# Fitting a nanobody to a bacterial MIP18 family-like protein

The target is a bacterial MIP18 family-like domain-containing protein: MDQNDPKADIIEALKQVYDPEIPVNIHDLGLIYDIDVDDGGKARILMTLTAPACPVAGILPGQVEQAAKAVEGISDAEVELVWDPPWSQERMSEEARLQLGLM

The binder begins as this nanobody: QVQLQESGGGLVQAGGSLRLSCAASGSTSGIFLMGWYRQAPGKEREFVAGILRGGITLYADSVKGRFTISRDNDTVYLQMNSLKPEDTAVYYCAAGVADPSNPGDVTHYWGQGTQVTVSS

Predicted structure:
Amino acid sequence: MDQNDPKADIIEALKQVYDPEIPVNIHDLGLIYDIDVDDGGKARILMTLTAPACPVAGILPGQVEQAAKAVEGISDAEVELVWDPPWSQERMSEEARLQLGLM
Amino acid sequence: QVQLQESGGGLVQAGGSLRLSCAASGSTSGIFLMGWYRQAPGKEREFVAGILRGGITLYADSVKGRFTISRDNDTVYLQMNSLKPEDTAVYYCAAGVADPSNPGDVTHYWGQGTQVTVSS
Repeated sequence: MDQNDPKADIIEALKQVYDPEIPVNIHDLGLIYDIDVDDGGKARILMTLTAPACPVAGILPGQVEQAAKAVEGISDAEVELVWDPPWSQERMSEEARLQLGLM
Repeated sequence: QVQLQESGGGLVQAGGSLRLSCAASGSTSGIFLMGWYRQAPGKEREFVAGILRGGITLYADSVKGRFTISRDNDTVYLQMNSLKPEDTAVYYCAAGVADPSNPGDVTHYWGQGTQVTVSS
């Protein structure tokens, strides 16, 4: 039996969650700062937004929480919104940059 | 379809300033990014600056601190200060449009381009 990787499974789930204003999933956009899963299957996710004044800032953390909870082996998920370090364009993956035409 | 009209290019001496404008028309509701690219002779087109629907501005490293992008409705502006001969290029306005049926599918529309020439 190969090792379980619930963190990797959460990352795959988060690739299906899109920023409401930028047509890129939030993983490739670089919004996810940390994922930790404890022995009981509780996930803690540290994330940011592209700007503090984003008009839809109240929606995305809830979508992240629900996506993480849907992963097999995850019993609960807690999402913490942080602003330091602030998001910057350098956090976007190469895939995101290609999708947006920035390369 | 989206149509883009640039203006504001020209000849300027090094250290000078220019302001480019780009007006979008047509089916503009799907635009998530408006911005500027440039192409110097013999080089590939490169991203210069962009503004996302949410107001986030993006800049190439080569222009940070010298260029400022801004938007008023469907018109985007590029204020270019402290111009260098290396900034000489045809500047193209671009609009990125997302396909709501296929997230991640992005179509780019382009203007005809405006020449910026910076003399030493």

Residues are numbered sequentially along each chain, without an antibody numbering scheme. Every structure and binding effect here comes from computational prediction, not measurement.

The site consists mostly of loops. Target Pro23 meets binder Phe32 from CDR1, the first binding loop, and Ala98 and Val106 from CDR3. CDR2 lies across target Ile22, Thr50 and Gln89, while the nanobody's framework reaches target Glu90, Gly101 and Leu102. Each variant is made from, and compared with, the best design so far, called the parent sequence.

## CDR1 and CDR3 around target Leu100

Leu33→Val, in CDR1, is predicted to impair binding severely. The leucine only grazes target Leu100 and Leu102, yet the variant has no reliable bound arrangement. Such light contacts explain little; the shorter, β-branched valine may support the loop poorly.

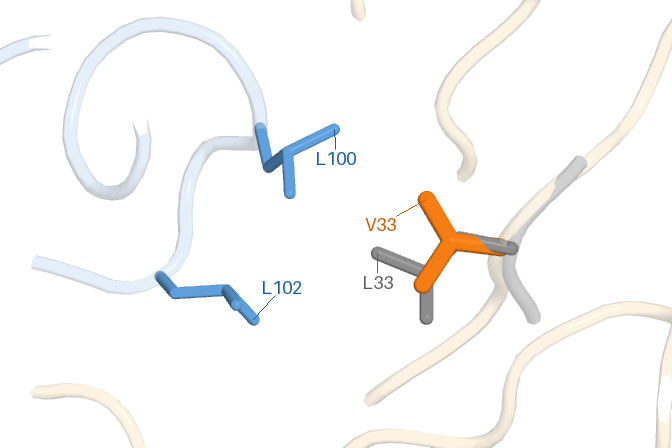
Leu33→Val near target Leu100 and Leu102, with the old side chain gray, the new one orange and target residues blue. Throughout, dashed lines are the polar contacts of just the one model drawn; the discussion ignores those that don't recur across predictions.

Phe32→Trp + Pro103→Met + His108→Met scores far below the parent sequence. Originally, Phe32 rests against target Pro23 and Leu100, while in CDR3 Pro103 meets target Tyr18 and His108 hydrogen-bonds to the backbone of target Leu100. The variant cannot be placed with confidence, and no single swap can be blamed.

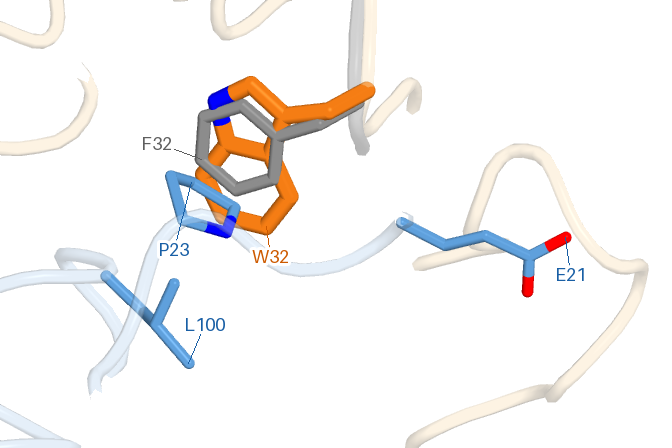
The Phe32→Trp swap beside target Glu21, Pro23 and Leu100.

## The CDR2 face

Ile56→Met leaves predicted binding about the same. Methionine keeps isoleucine's contact with target Thr50 and also reaches target Trp87, but the extra reach brings no clear benefit, so isoleucine stays.

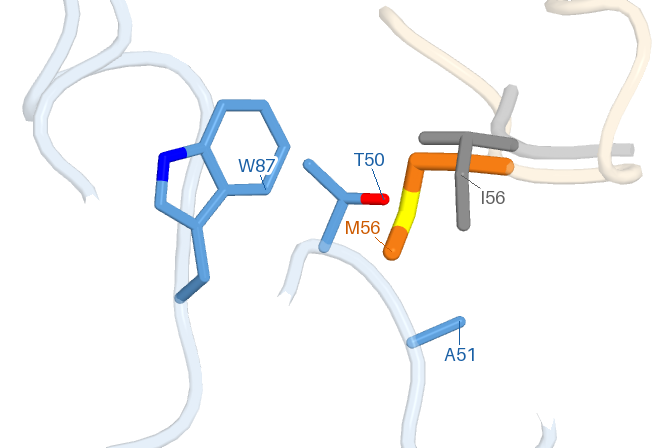
Ile56→Met with target Thr50, Ala51 and Trp87.

Leu52→Asn + Leu58→Tyr + Gly104→Asp is computed to be highly unfavorable. In the parent sequence, Leu52 touches target Ile22, Leu58 lies against target Gln89 and Leu102, and CDR3's Gly104 skims target Tyr18, Pro23 and Gln99. No convincing complex emerges for the variant. Lost hydrophobic contact, added bulk or the new charge could each contribute.

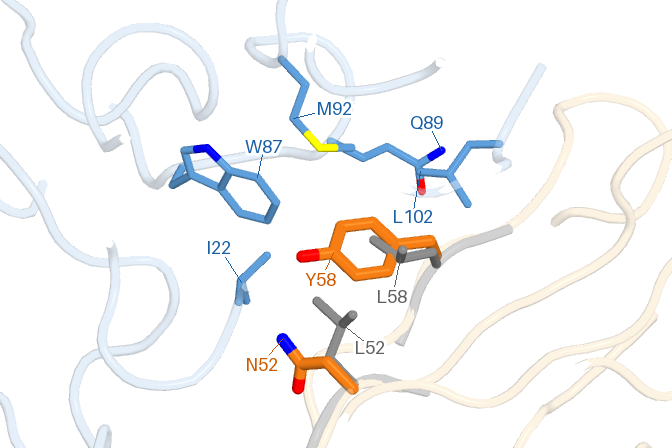
Leu52→Asn + Leu58→Tyr, overlaid on the parent's pose, with target Ile22, Trp87, Gln89, Met92 and Leu102.

With Ile56→Pro, the nanobody is predicted to bind much more tightly. Proline still sits against target Thr50, and binder Arg53 gains a contact with target Glu21. A more compact residue may let CDR2 settle better against the target. This variant becomes the parent sequence.

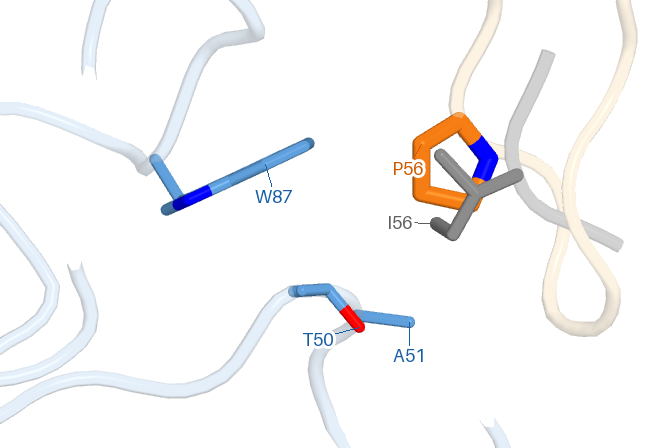
Ile56→Pro with target Thr50, Ala51 and Trp87.

Leu58→Ile scores level with the new parent sequence. Both isomers contact target Gln89 and Leu102, suggesting that either hydrophobic shape fits. Binder Pro56 also picks up target Ala51, without clear benefit, and Leu58 is retained.

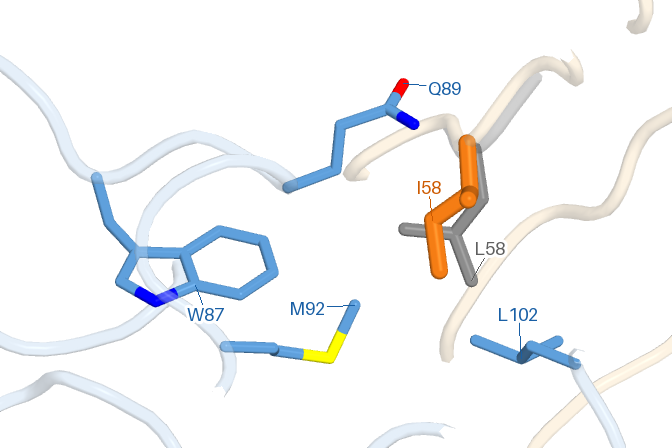
Leu58→Ile among target Trp87, Gln89, Met92 and Leu102.

Arg53→Asp is predicted to diminish binding sharply. Where a positive arginine lay against target Glu21, a negative aspartate now sits close to that same acidic side chain. Repulsion is the likely cause, and arginine stays.

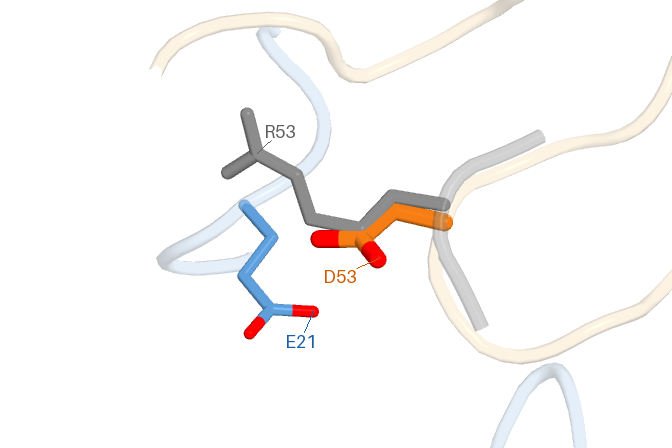
Arg53→Asp beside target Glu21.

Pro56→Ser is computed to be roughly neutral. Serine trades proline's packing against target Thr50 for a hydrogen bond to that residue's backbone. Proline is kept, but the tie suggests that small size matters more here than the rigid ring.

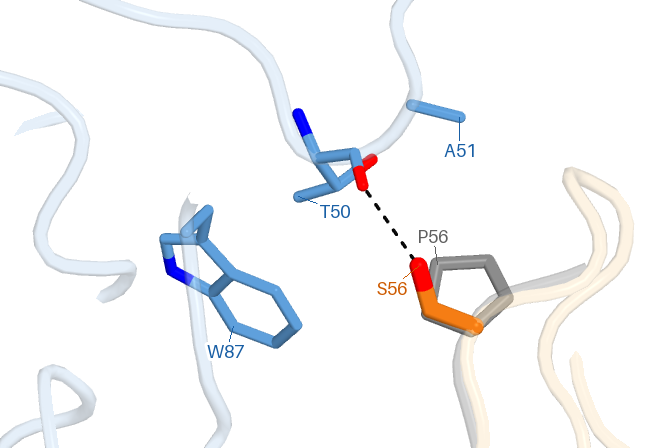
Pro56→Ser with target Thr50, Ala51 and Trp87.

## CDR1 and CDR2 against the target's loops

Phe32→Trp, now on its own, scores below the parent sequence. Tryptophan preserves the contacts with target Pro23 and Leu100 and adds target Ile22. The contacts alone do not explain the decline, though the larger ring may fit less comfortably.

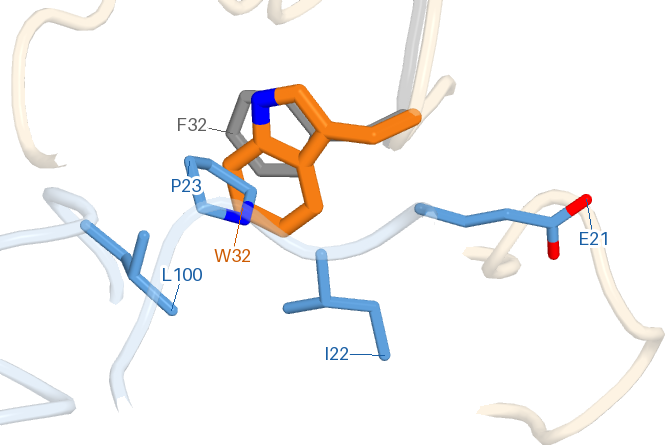
Phe32→Trp with target Glu21, Ile22, Pro23 and Leu100.

The Pro56→Tyr variant is predicted to bind far more weakly. Tyrosine leaves target Thr50, lying instead against target Trp87 and Ser88 and hydrogen-bonding to the backbone of target Gln89. Its ring is probably too large for the space proline occupies, and the new contacts do not compensate.

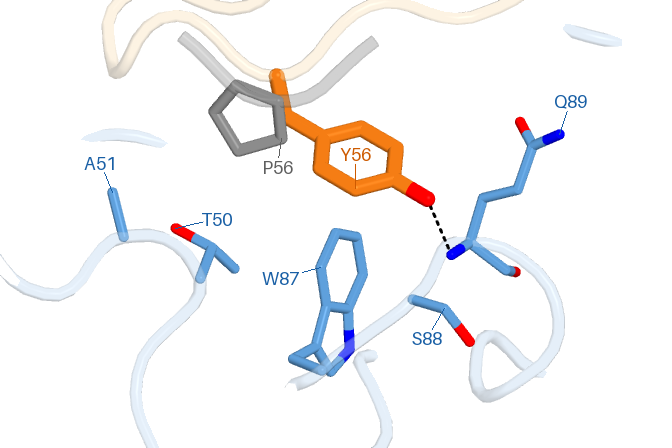
Pro56→Tyr with target Thr50, Ala51, Trp87, Ser88 and Gln89.

Leu33→Glu + Pro56→Ala + Tyr59→Glu is computed to be strongly unfavorable. Beforehand, Leu33 brushes target Leu100 and Leu102, Pro56 meets target Thr50, and the backbone of Tyr59 hydrogen-bonds to target Gln89. Afterwards, the binder has no dependable placement. The glutamates may be poorly suited to nearby leucines and an acidic target, but the swaps' effects cannot be separated.

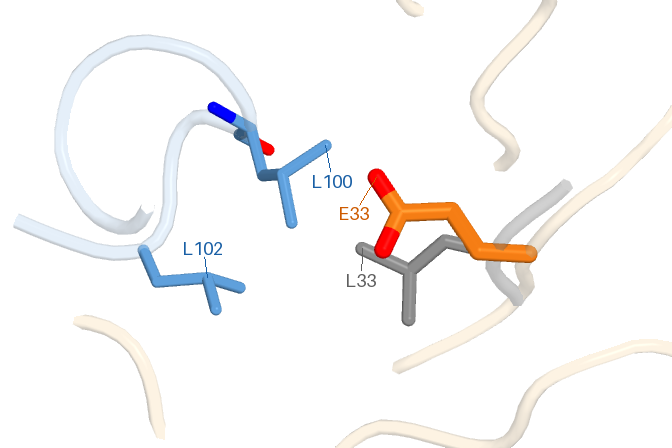
Leu33→Glu, overlaid on the parent's pose, near target Leu100 and Leu102.

Gly54→Ala, in CDR2, is predicted to boost binding. Glycine only grazes target Ala51, whereas alanine also lightly touches target Glu21 and Thr50, and binder Pro56 now rests on target Ala51. The added methyl group may steady the loop or fill a little space. Ala54 joins Pro56 in the parent sequence.

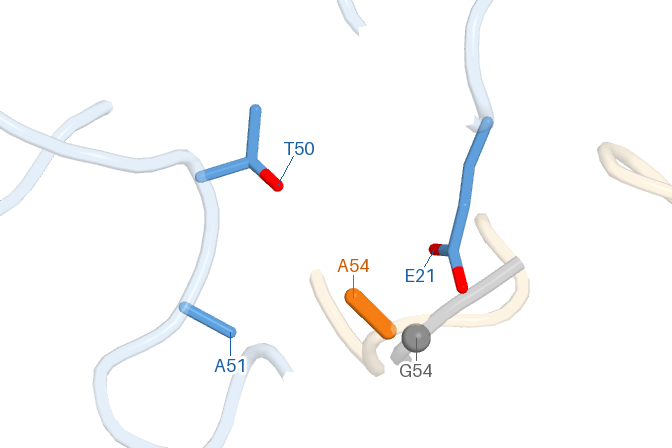
Gly54→Ala near target Glu21, Thr50 and Ala51.

## In and around the patch at target Ile22 and Pro23

Val97→Thr, in CDR3, is predicted to impair binding. Neither residue holds a consistent contact with the target, so the interface offers no direct explanation. Replacing a methyl group with a hydroxyl might disturb the loop's own packing.

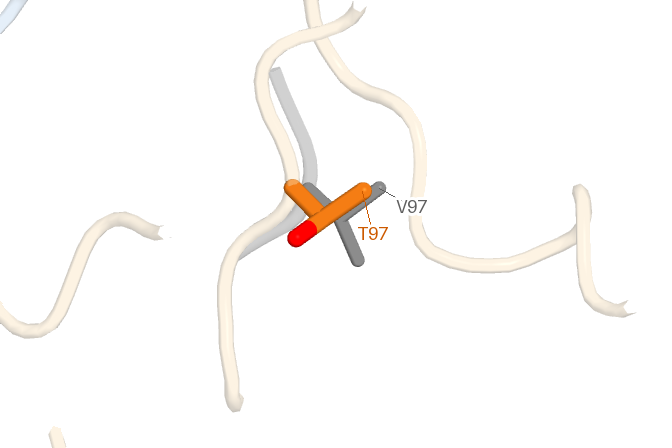
Val97→Thr, with no target residue close enough to be drawn.

Phe32→Leu scores far below the parent sequence. Phenylalanine's contacts with target Pro23 and Leu100 give way to a complex too uncertain to interpret. Hydrophobicity alone seems insufficient, perhaps because a flat aromatic face stacks particularly well against proline.

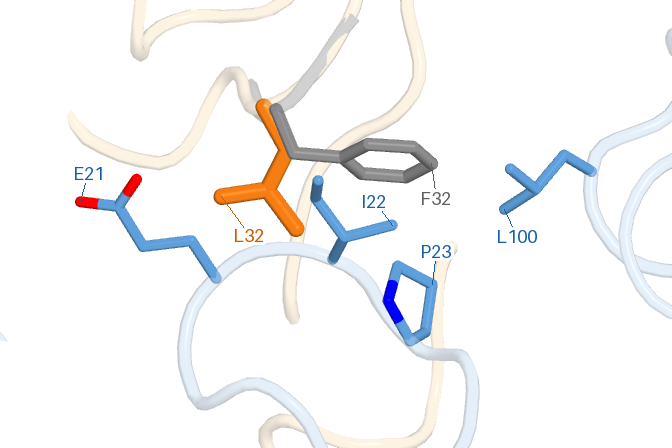
Phe32→Leu, overlaid on the parent's pose, with target Glu21, Ile22, Pro23 and Leu100.

Phe32→Asn is predicted to diminish binding greatly. A small polar amide replaces the ring that spans target Pro23 and Leu100, and again no trustworthy arrangement results. Together with the milder loss for tryptophan, this suggests a need for an aromatic ring of phenylalanine's size.

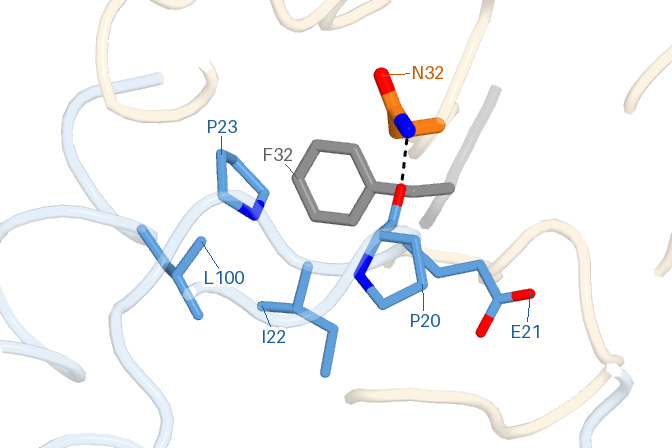
Phe32→Asn with target Pro20, Glu21, Ile22, Pro23 and Leu100.

Ile31→Val + Met34→Arg + Leu52→Phe is computed to be favorable, and all three swaps are carried forward. CDR1 positions 31 and 34 make no lasting target contact before or after. In CDR2, Leu52 by now touches target Ile22 and Trp87; phenylalanine keeps both and extends to target Leu100. Fuller hydrophobic packing is a plausible explanation, although no variant isolates this swap.

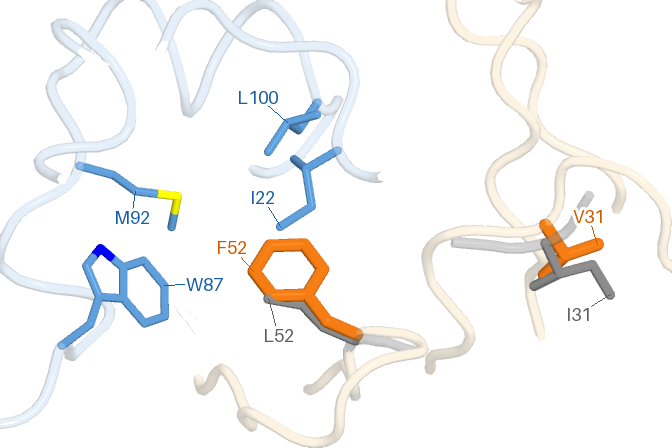
Leu52→Phe + Ile31→Val with target Ile22, Trp87, Met92 and Leu100.

## The whole interface

The best design carries Ile31→Val + Met34→Arg + Leu52→Phe + Gly54→Ala + Ile56→Pro and is predicted to bind much more tightly than the starting nanobody.

Its sequence is: QVQLQESGGGLVQAGGSLRLSCAASGSTSGVFLRGWYRQAPGKEREFVAGIFRAGPTLYADSVKGRFTISRDNDTVYLQMNSLKPEDTAVYYCAAGVADPSNPGDVTHYWGQGTQVTVSS

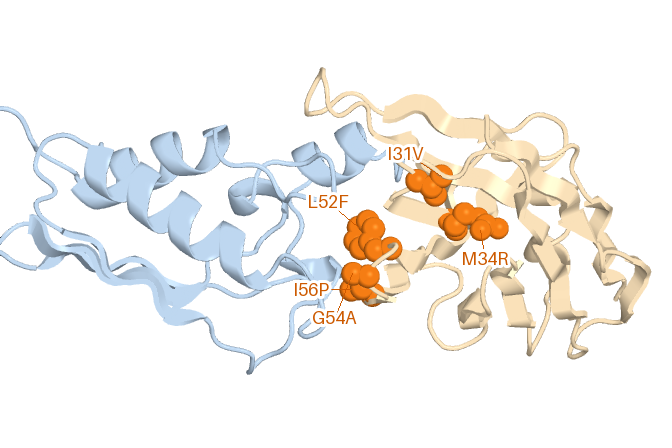
The final complex, with the target pale blue, the binder pale orange and side chains that differ from the start as orange spheres.

The predictions favor a binder that covers target Ile22, Pro23, Trp87 and Leu100 with well-fitted hydrophobic side chains. Binder position 32 does best with phenylalanine, and phenylalanine at 52 belongs to the best combination. Near target Thr50 and Ala51, compact residues are preferred: alanine at binder position 54, and proline or serine at 56. Arginine suits position 53 beside target Glu21, and either leucine or isoleucine serves at 58.

Other binder contacts persist in the modelled complex without having been tested individually. In the framework, Tyr37 hydrogen-bonds to the backbone of target Gly101, Phe47 meets target Leu102, and Lys64 forms a salt bridge with target Glu90. Binder Tyr59 keeps its backbone hydrogen bond to target Gln89, while CDR3 engages target Tyr18, Pro23 and Leu100.

On the binder, the predictions argue against negative charge at 53, a bulky ring at 56, and a larger or nonaromatic side chain at 32. They also favor keeping Leu33 and Val97, where even modest swaps are costly despite little or no direct contact with the target.